Client: My starting design is a nanobody against the pyrimidine/purine nucleoside phosphorylase of Leptonema illini. How does it sit?

Target: MEHFDNVRLVPKANIYDGGKCVSHTFYSEDWKKKTAGVMFPATHHFNTEEPERMDVIEGQCRVRLAGETDWKEYQKGEFFDVPGHSSFDIEIIETMHYICHFG

Nanobody: QVQLQESGGGLVQAGGSLRLSCAASGTILSEHDTGWYRQAPGKERELVAGIESDGYTYYADSVKGRFTISRDNAKNTVYLQMNSLKPEDTAVYYCAVDMWPEGDPFALKKYWGQGTQVTVSS

Computed backbone of the complex, before any changes:
Amino acid sequence: MEHFDNVRLVPKANIYDGGKCVSHTFYSEDWKKKTAGVMFPATHHFNTEEPERMDVIEGQCRVRLAGETDWKEYQKGEFFDVPGHSSFDIEIIETMHYICHFG
Amino acid sequence: QVQLQESGGGLVQAGGSLRLSCAASGTILSEHDTGWYRQAPGKERELVAGIESDGYTYYADSVKGRFTISRDNAKNTVYLQMNSLKPEDTAVYYCAVDMWPEGDPFALKKYWGQGTQVTVSS
């Protein structure tokens, strides 16, 4: 399980969709923006501008990237990448803890 | 539309000073995180300094104690005061603002200026 030392953590939480997605922004030693978040069971459509990696820390989801017809499942210890200028659909099957890496 | 315009670059001797400006339109810089980045020939763009919406500032180790980032909210402008300049500070300097559309936690967009050249001669 990945741990981050010596981070700059933004104390104000980001809260989306009535609390179904919550996160905190933080920066590790590479100064790149990351979020540590939780998504509760729901289905979402999200957009990207920069490429992003989603590490699944706990829980379970399935994801369908833009242009794909089939869903792929992901669970603890797995990850998926989303291209920049794109989108994805995500269904949270079990409350998902994640790390999002931007850029 | 968001536009960032850097100015204040130029040629300076080692030990000298420059002040870079980044004037913004189409966004209010005090509502977002703004940073200065630099890119030397053949190298990747790197963060130099940043200022958060609440005024918190941070710096790359290579410039700490020499560079100061600040913001003038009335002019919607972010500055980089560069003192004790060294030849290794030679680069194109860019400002950037991170903007986050409401309702989408993954749609972070970074807007960049055109860059201003800083050349430090020995």

Consultant: Numbering each chain sequentially, the binder's CDR3 lays Phe106 among target Met39, Phe46, Met54, Phe88, Tyr98 and Cys100. Binder Asp33 and Asp98 pair with target Lys33, while CDR2 meets target Arg8 and Trp31. All structures and binding effects here are computed estimates, untested by experiment.

Client: Binder Tyr56 and Tyr58 touch target Arg8, Tyr58 also Trp31, and Ala107 bonds to target Asn47 through its backbone. Does Tyr56→Gln + Tyr58→Phe + Ala107→Glu strengthen the hold?

Consultant: No, predicted binding gets weaker. Phe58 keeps its contacts, but Gln56 leaves target Arg8, and Glu107 sits near target Glu49, suggesting repulsion.

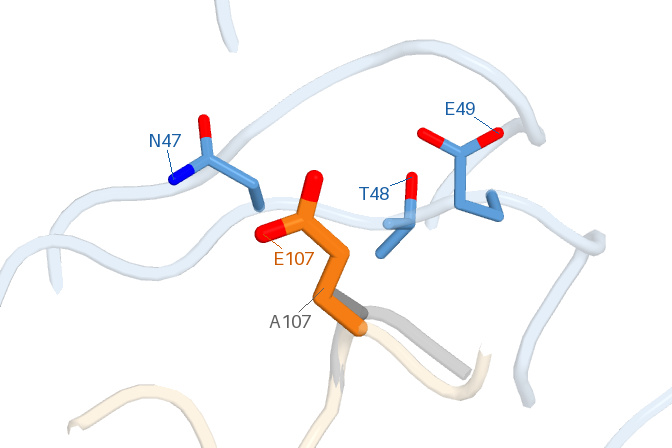
Ala107→Glu by target Asn47, Thr48 and Glu49, with the old side chain gray, the new orange and the target blue. Throughout, dashed lines are the polar contacts of just the one model drawn; only those that persist from model to model count as bonds in the text.

Client: Binder Phe106 occupies its hydrophobic pocket, Leu108 touches target Lys33 and Phe102, and Lys110 grazes target Glu50. Does binding survive Phe106→Ile + Leu108→Asn + Lys110→Pro intact?

Consultant: No, it is predicted to weaken sharply, with no reliable placement. Losing two bulky nonpolar groups may be responsible.

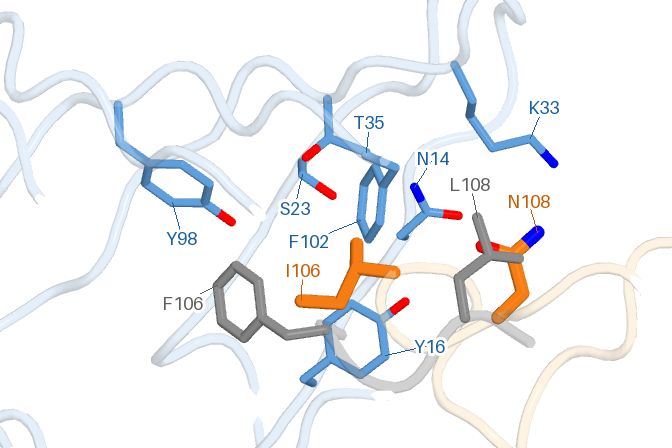
Phe106→Ile + Leu108→Asn laid onto the earlier pose, near target Tyr16, Lys33, Tyr98 and Phe102.

Client: Binder Glu52 pairs with target Arg8. What does Glu52→Gln + Phe106→Leu, in that same pocket, do to affinity?

Consultant: Reduces it greatly in the prediction, leaving the pose uncertain. A charge and a ring disappear together, so either could matter.

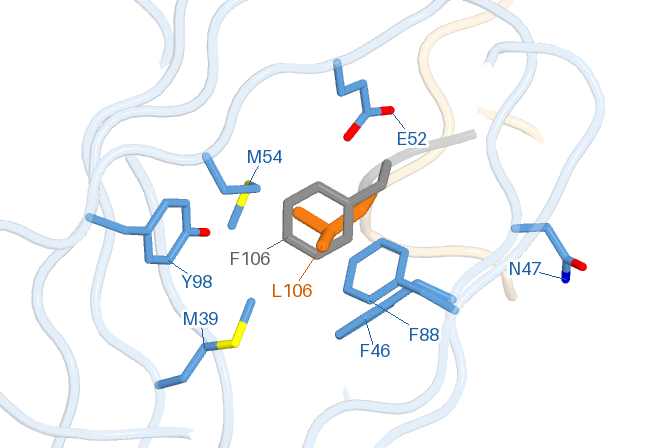
Phe106→Leu among target Met39, Phe46, Met54, Phe88 and Tyr98.

Client: Does Asp33→Pro + Phe106→Leu, changing a partner of target Lys33 and the pocket residue, strengthen binding?

Consultant: No, modelled binding gets much weaker, again without a trustworthy pose. Leucine may underfill the pocket, though neither candidate isolates it.

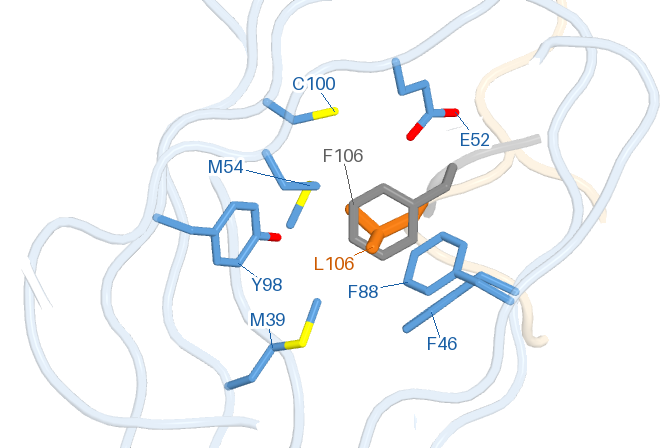
Phe106→Leu by target Phe46, Phe88, Tyr98 and Cys100.

Client: Binder Trp100 touches target Lys33 and Phe102, Asp104 touches target Phe46, and both Asp104 and Ala107 hydrogen-bond to target Asn47. Does binding survive Trp100→Phe + Asp104→Asn + Ala107→Gly?

Consultant: Yes, and it is predicted to improve, making this the parent sequence. Phe100 keeps both contacts, Asn104 retains Phe46 and the bond to Asn47's backbone, and Gly107 only brushes the target. Binder Leu108 gains target Glu50. Shedding negative charge near an acidic loop may help, but credit cannot be divided.

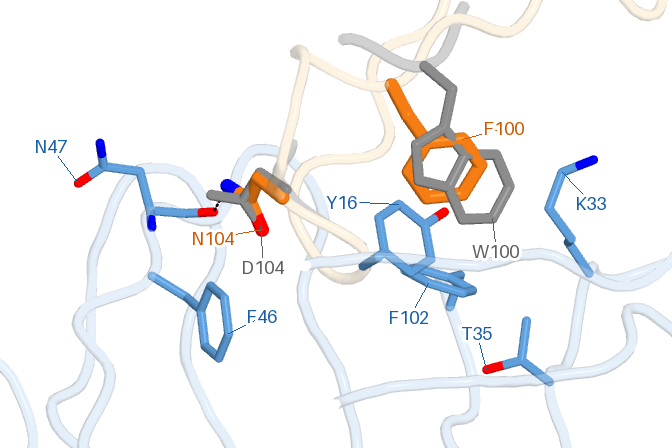
Asp104→Asn + Trp100→Phe near target Lys33, Phe46, Asn47 and Phe102.

Client: Binder Asp98 pairs with target Lys33, Asn104 bonds to target Asn47, and Leu108 touches target Lys33, Glu50 and Phe102. What does Asp98→Pro + Asn104→Ala + Leu108→Gln do to affinity?

Consultant: Reduces it severely in the model, and no dependable pose emerges. Giving up a charge, a hydrogen-bonding group and nonpolar packing together is probably too costly.

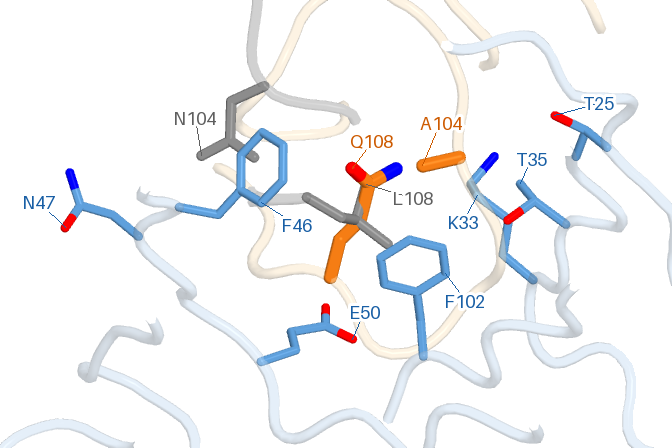
Leu108→Gln + Asn104→Ala laid onto the earlier pose, near target Lys33, Phe46, Asn47 and Phe102.

Client: Binder Asp33 bonds to target Tyr27 and Lys33, Tyr58 touches target Arg8 and Trp31, and Asn104 meets target Phe46 and Asn47. Does Asp33→Asn + Tyr58→Met + Asn104→Pro tighten the grip?

Consultant: No, expected binding gets far weaker, with the placement unresolved. Asparagine cannot form the salt bridge and proline cannot donate a hydrogen bond, so both are suspects.

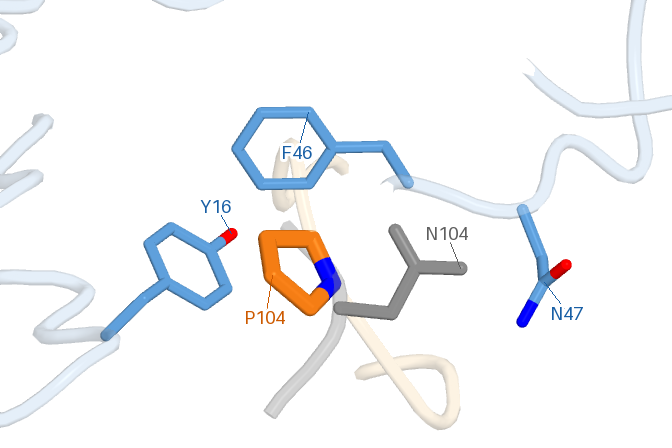
Asn104→Pro near target Tyr16, Phe46 and Asn47.

Client: Binder Thr57 has no lasting contact, while Asp98 pairs with target Lys33. Does binding survive Thr57→Pro + Asp98→Glu?

Consultant: Yes, and the prediction improves, so this becomes the parent sequence. Glu98 keeps the salt bridge and Pro57 stays off the target. Binder Asp33 and Glu52 gain contacts with target Trp31, although Leu108 loses target Glu50. Proline may stiffen CDR2, or the longer acid may let the binder settle differently.

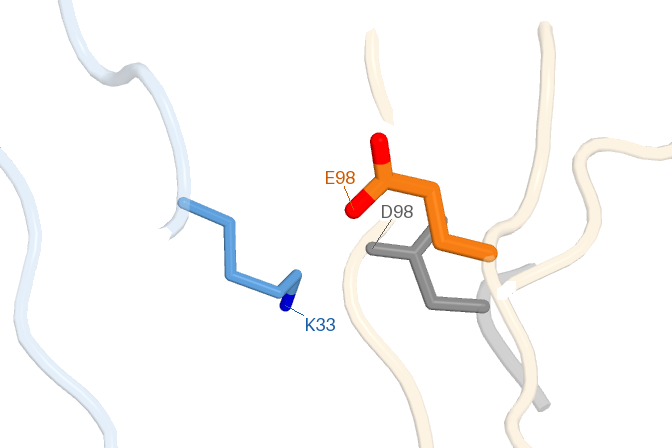
Asp98→Glu beside target Lys33.

Client: Binder Thr34 grazes target Trp31, and Tyr56 rests against target Arg8. What does Thr34→Val + Tyr56→Glu do to affinity?

Consultant: Reduces predicted affinity substantially. Val34 makes no lasting contact, Glu56 hardly reaches Arg8, and binder Glu52 loses target Tyr27 and Trp31. A ring seems to serve Arg8 better here than another acid.

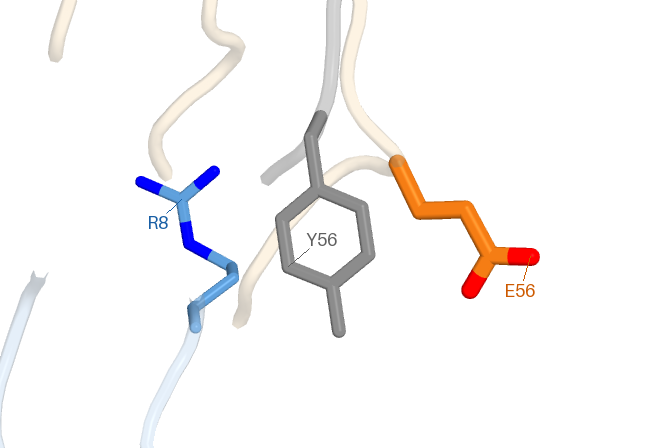
Tyr56→Glu beside target Arg8.

Client: Binder Pro101 has no consistent target contact. Does Pro101→Leu strengthen the hold?

Consultant: Yes, it strengthens predicted binding and joins the parent sequence. Leu101 merely brushes target Glu49, but binder Leu108 regains target Glu50, adding a backbone hydrogen bond, and Pro105 touches target Cys21. Removing proline probably lets CDR3 seat better.

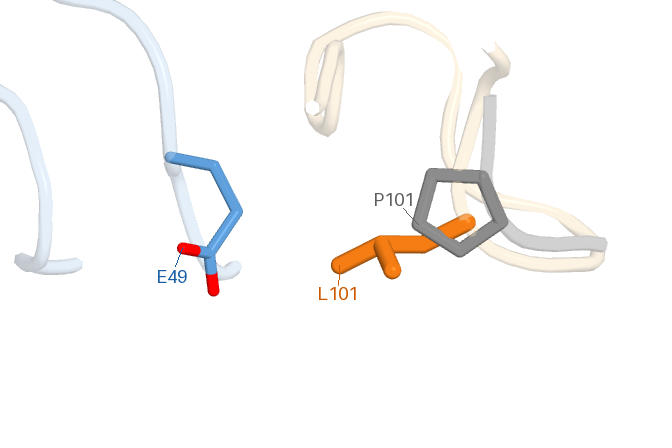
Pro101→Leu near target Glu49.

Client: Binder Glu52 engages target Arg8, Tyr27 and Trp31, and Tyr58 touches target Asp30 and Trp31. Does binding survive Glu52→Lys + Tyr58→Ser intact?

Consultant: No, it weakens in the model. Lys52 keeps only Tyr27, and Ser58 loses contact. Reversing the charge beside Arg8 and uncovering Trp31 are both plausible costs.

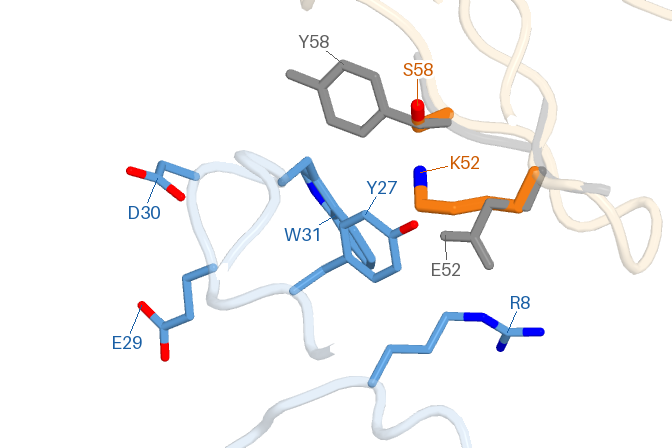
Glu52→Lys + Tyr58→Ser near target Arg8, Tyr27, Asp30 and Trp31.

Client: Binder Asp33 contacts target Tyr27, Trp31 and Lys33. Excuse the basic question, but what does Asp33→Glu do to affinity?

Consultant: Reduces it sharply, by prediction. Glu33 still bonds to Tyr27 and Lys33 but loses its packing, and binder Glu52 leaves Tyr27 and Trp31. The extra carbon apparently disrupts a snug cluster, so charge alone is not enough.

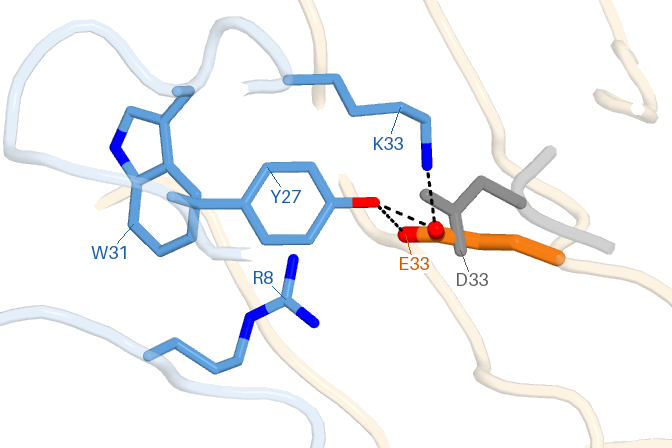
Asp33→Glu among target Arg8, Tyr27, Trp31 and Lys33.

Client: Binder Ile51 grazes target Trp31, Tyr56 touches target Arg8, and Gly107 skims target Asn47 and Glu52. Does Ile51→Leu + Tyr56→Phe + Gly107→Tyr strengthen binding?

Consultant: No, computed binding gets weaker. Leu51 and Phe56 keep their contacts, and Tyr107 lies against target Asn47, Thr48 and Glu49. However, binder Asn104 loses its hydrogen bond, and Pro105 leaves target Cys21 and Phe46. The added bulk may displace the loop.

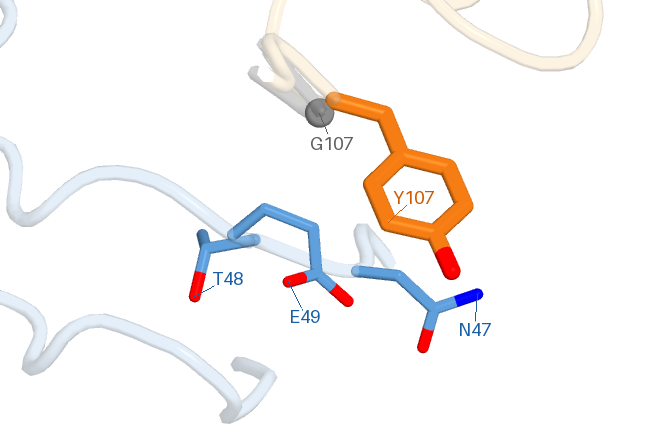
Gly107→Tyr against target Asn47, Thr48 and Glu49.

Client: Binder Asp33 sits in its cluster, Leu108 touches target Glu50 and Phe102, and Lys109 touches target Glu49. Does binding survive Asp33→Phe + Leu108→Phe + Lys109→Arg?

Consultant: No, it is predicted to weaken greatly. Phe108 and Arg109 keep those contacts, but Phe33 forfeits the bonds to target Tyr27 and Lys33, and binder Glu52 again leaves target Tyr27 and Trp31. That makes position 33 the likeliest cause.

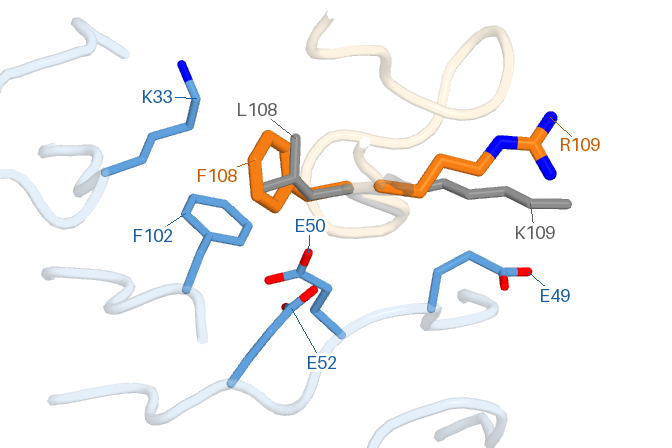
Leu108→Phe + Lys109→Arg near target Lys33, Glu49, Glu50 and Phe102.

Client: Binder Asp54 pairs with target Arg8, Tyr58 touches target Asp30 and Trp31, and Gly103 skims target Tyr16. What does Asp54→Asn + Tyr58→Phe + Gly103→Tyr do to affinity?

Consultant: Leaves predicted affinity about the same, and the parent sequence stays. Asn54 loses the salt bridge, Phe58 keeps both contacts, and Tyr103 still only skims Tyr16. That bridge and the hydroxyl at 58 look dispensable, unless effects cancel.

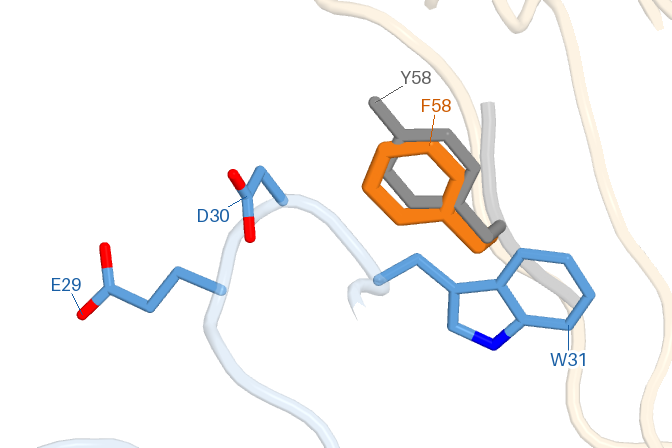
Tyr58→Phe near target Glu29, Asp30 and Trp31.

Client: Does Phe106→Tyr, in the pocket around target Phe46 and Phe88, strengthen the hold?

Consultant: No, modelled binding gets weaker. Tyr106 keeps the pocket contacts and adds a hydrogen bond to target Tyr98, which probably fails to repay burying a hydroxyl in greasy surroundings.

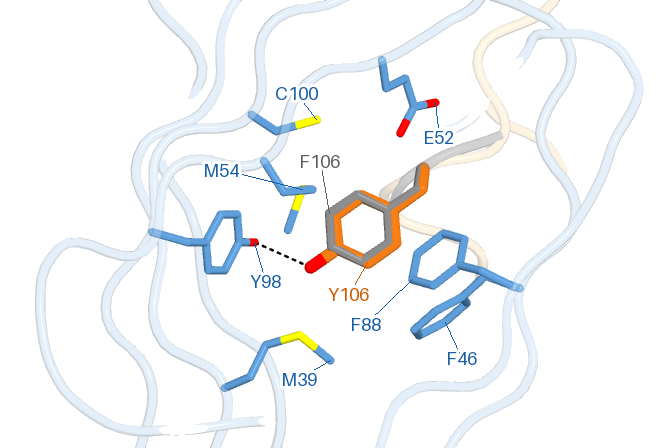
Phe106→Tyr among target Met39, Phe46, Met54, Phe88 and Tyr98.

Client: Binder Glu52 spans target Arg8, Tyr27 and Trp31, Pro57 lacks steady contact, and Gly107 skims target Asn47. Does binding survive Glu52→Asp + Pro57→Leu + Gly107→Ala?

Consultant: No, it weakens greatly in the prediction. Asp52 still pairs with Arg8 but loses Tyr27 and the hydrogen bond to Trp31, perhaps for lack of reach. Leu57 and Ala107 make little or no contact, yet may alter their loops: binder Leu108 loses its backbone bond to target Glu50.

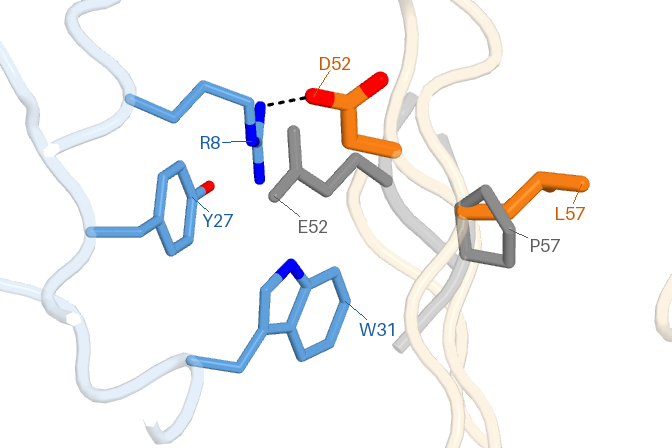
Glu52→Asp + Pro57→Leu near target Arg8, Tyr27 and Trp31.

Client: Which design comes out best?

Consultant: The one carrying Thr57→Pro + Asp98→Glu + Trp100→Phe + Pro101→Leu + Asp104→Asn + Ala107→Gly. It is predicted to bind far better than the start, with a confidently modelled interface.

Final sequence: QVQLQESGGGLVQAGGSLRLSCAASGTILSEHDTGWYRQAPGKERELVAGIESDGYPYYADSVKGRFTISRDNAKNTVYLQMNSLKPEDTAVYYCAVEMFLEGNPFGLKKYWGQGTQVTVSS

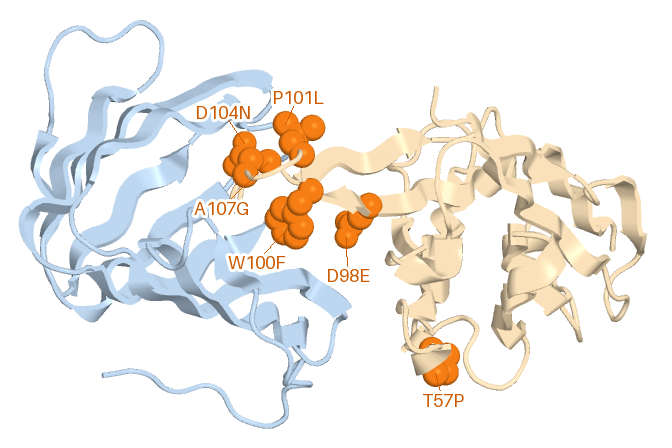
The whole final complex, with the target pale blue, the binder pale orange and the changed side chains as orange spheres.

Client: What does this target want from a binder?

Consultant: The predictions favor phenylalanine at binder position 106, filling the hydrophobic pocket, with Phe100 and Leu108 against target Phe102. They favor acids of particular lengths: Asp33 and Glu98 for target Lys33, and Glu52 for target Arg8 and Trp31. Rings at binder 56 and 58 cover those last two residues. In CDR3, they favor Asn104 bonding to target Asn47, a small residue at 107, and leucine over proline at 101.

They argue against a hydroxyl or a smaller side chain at 106, lengthening Asp33, shortening or reversing Glu52, and bulk or negative charge at 107. Only Pro101→Leu, Asp33→Glu and Phe106→Tyr stand alone as single mutations, so the other preferences are inferred from combinations.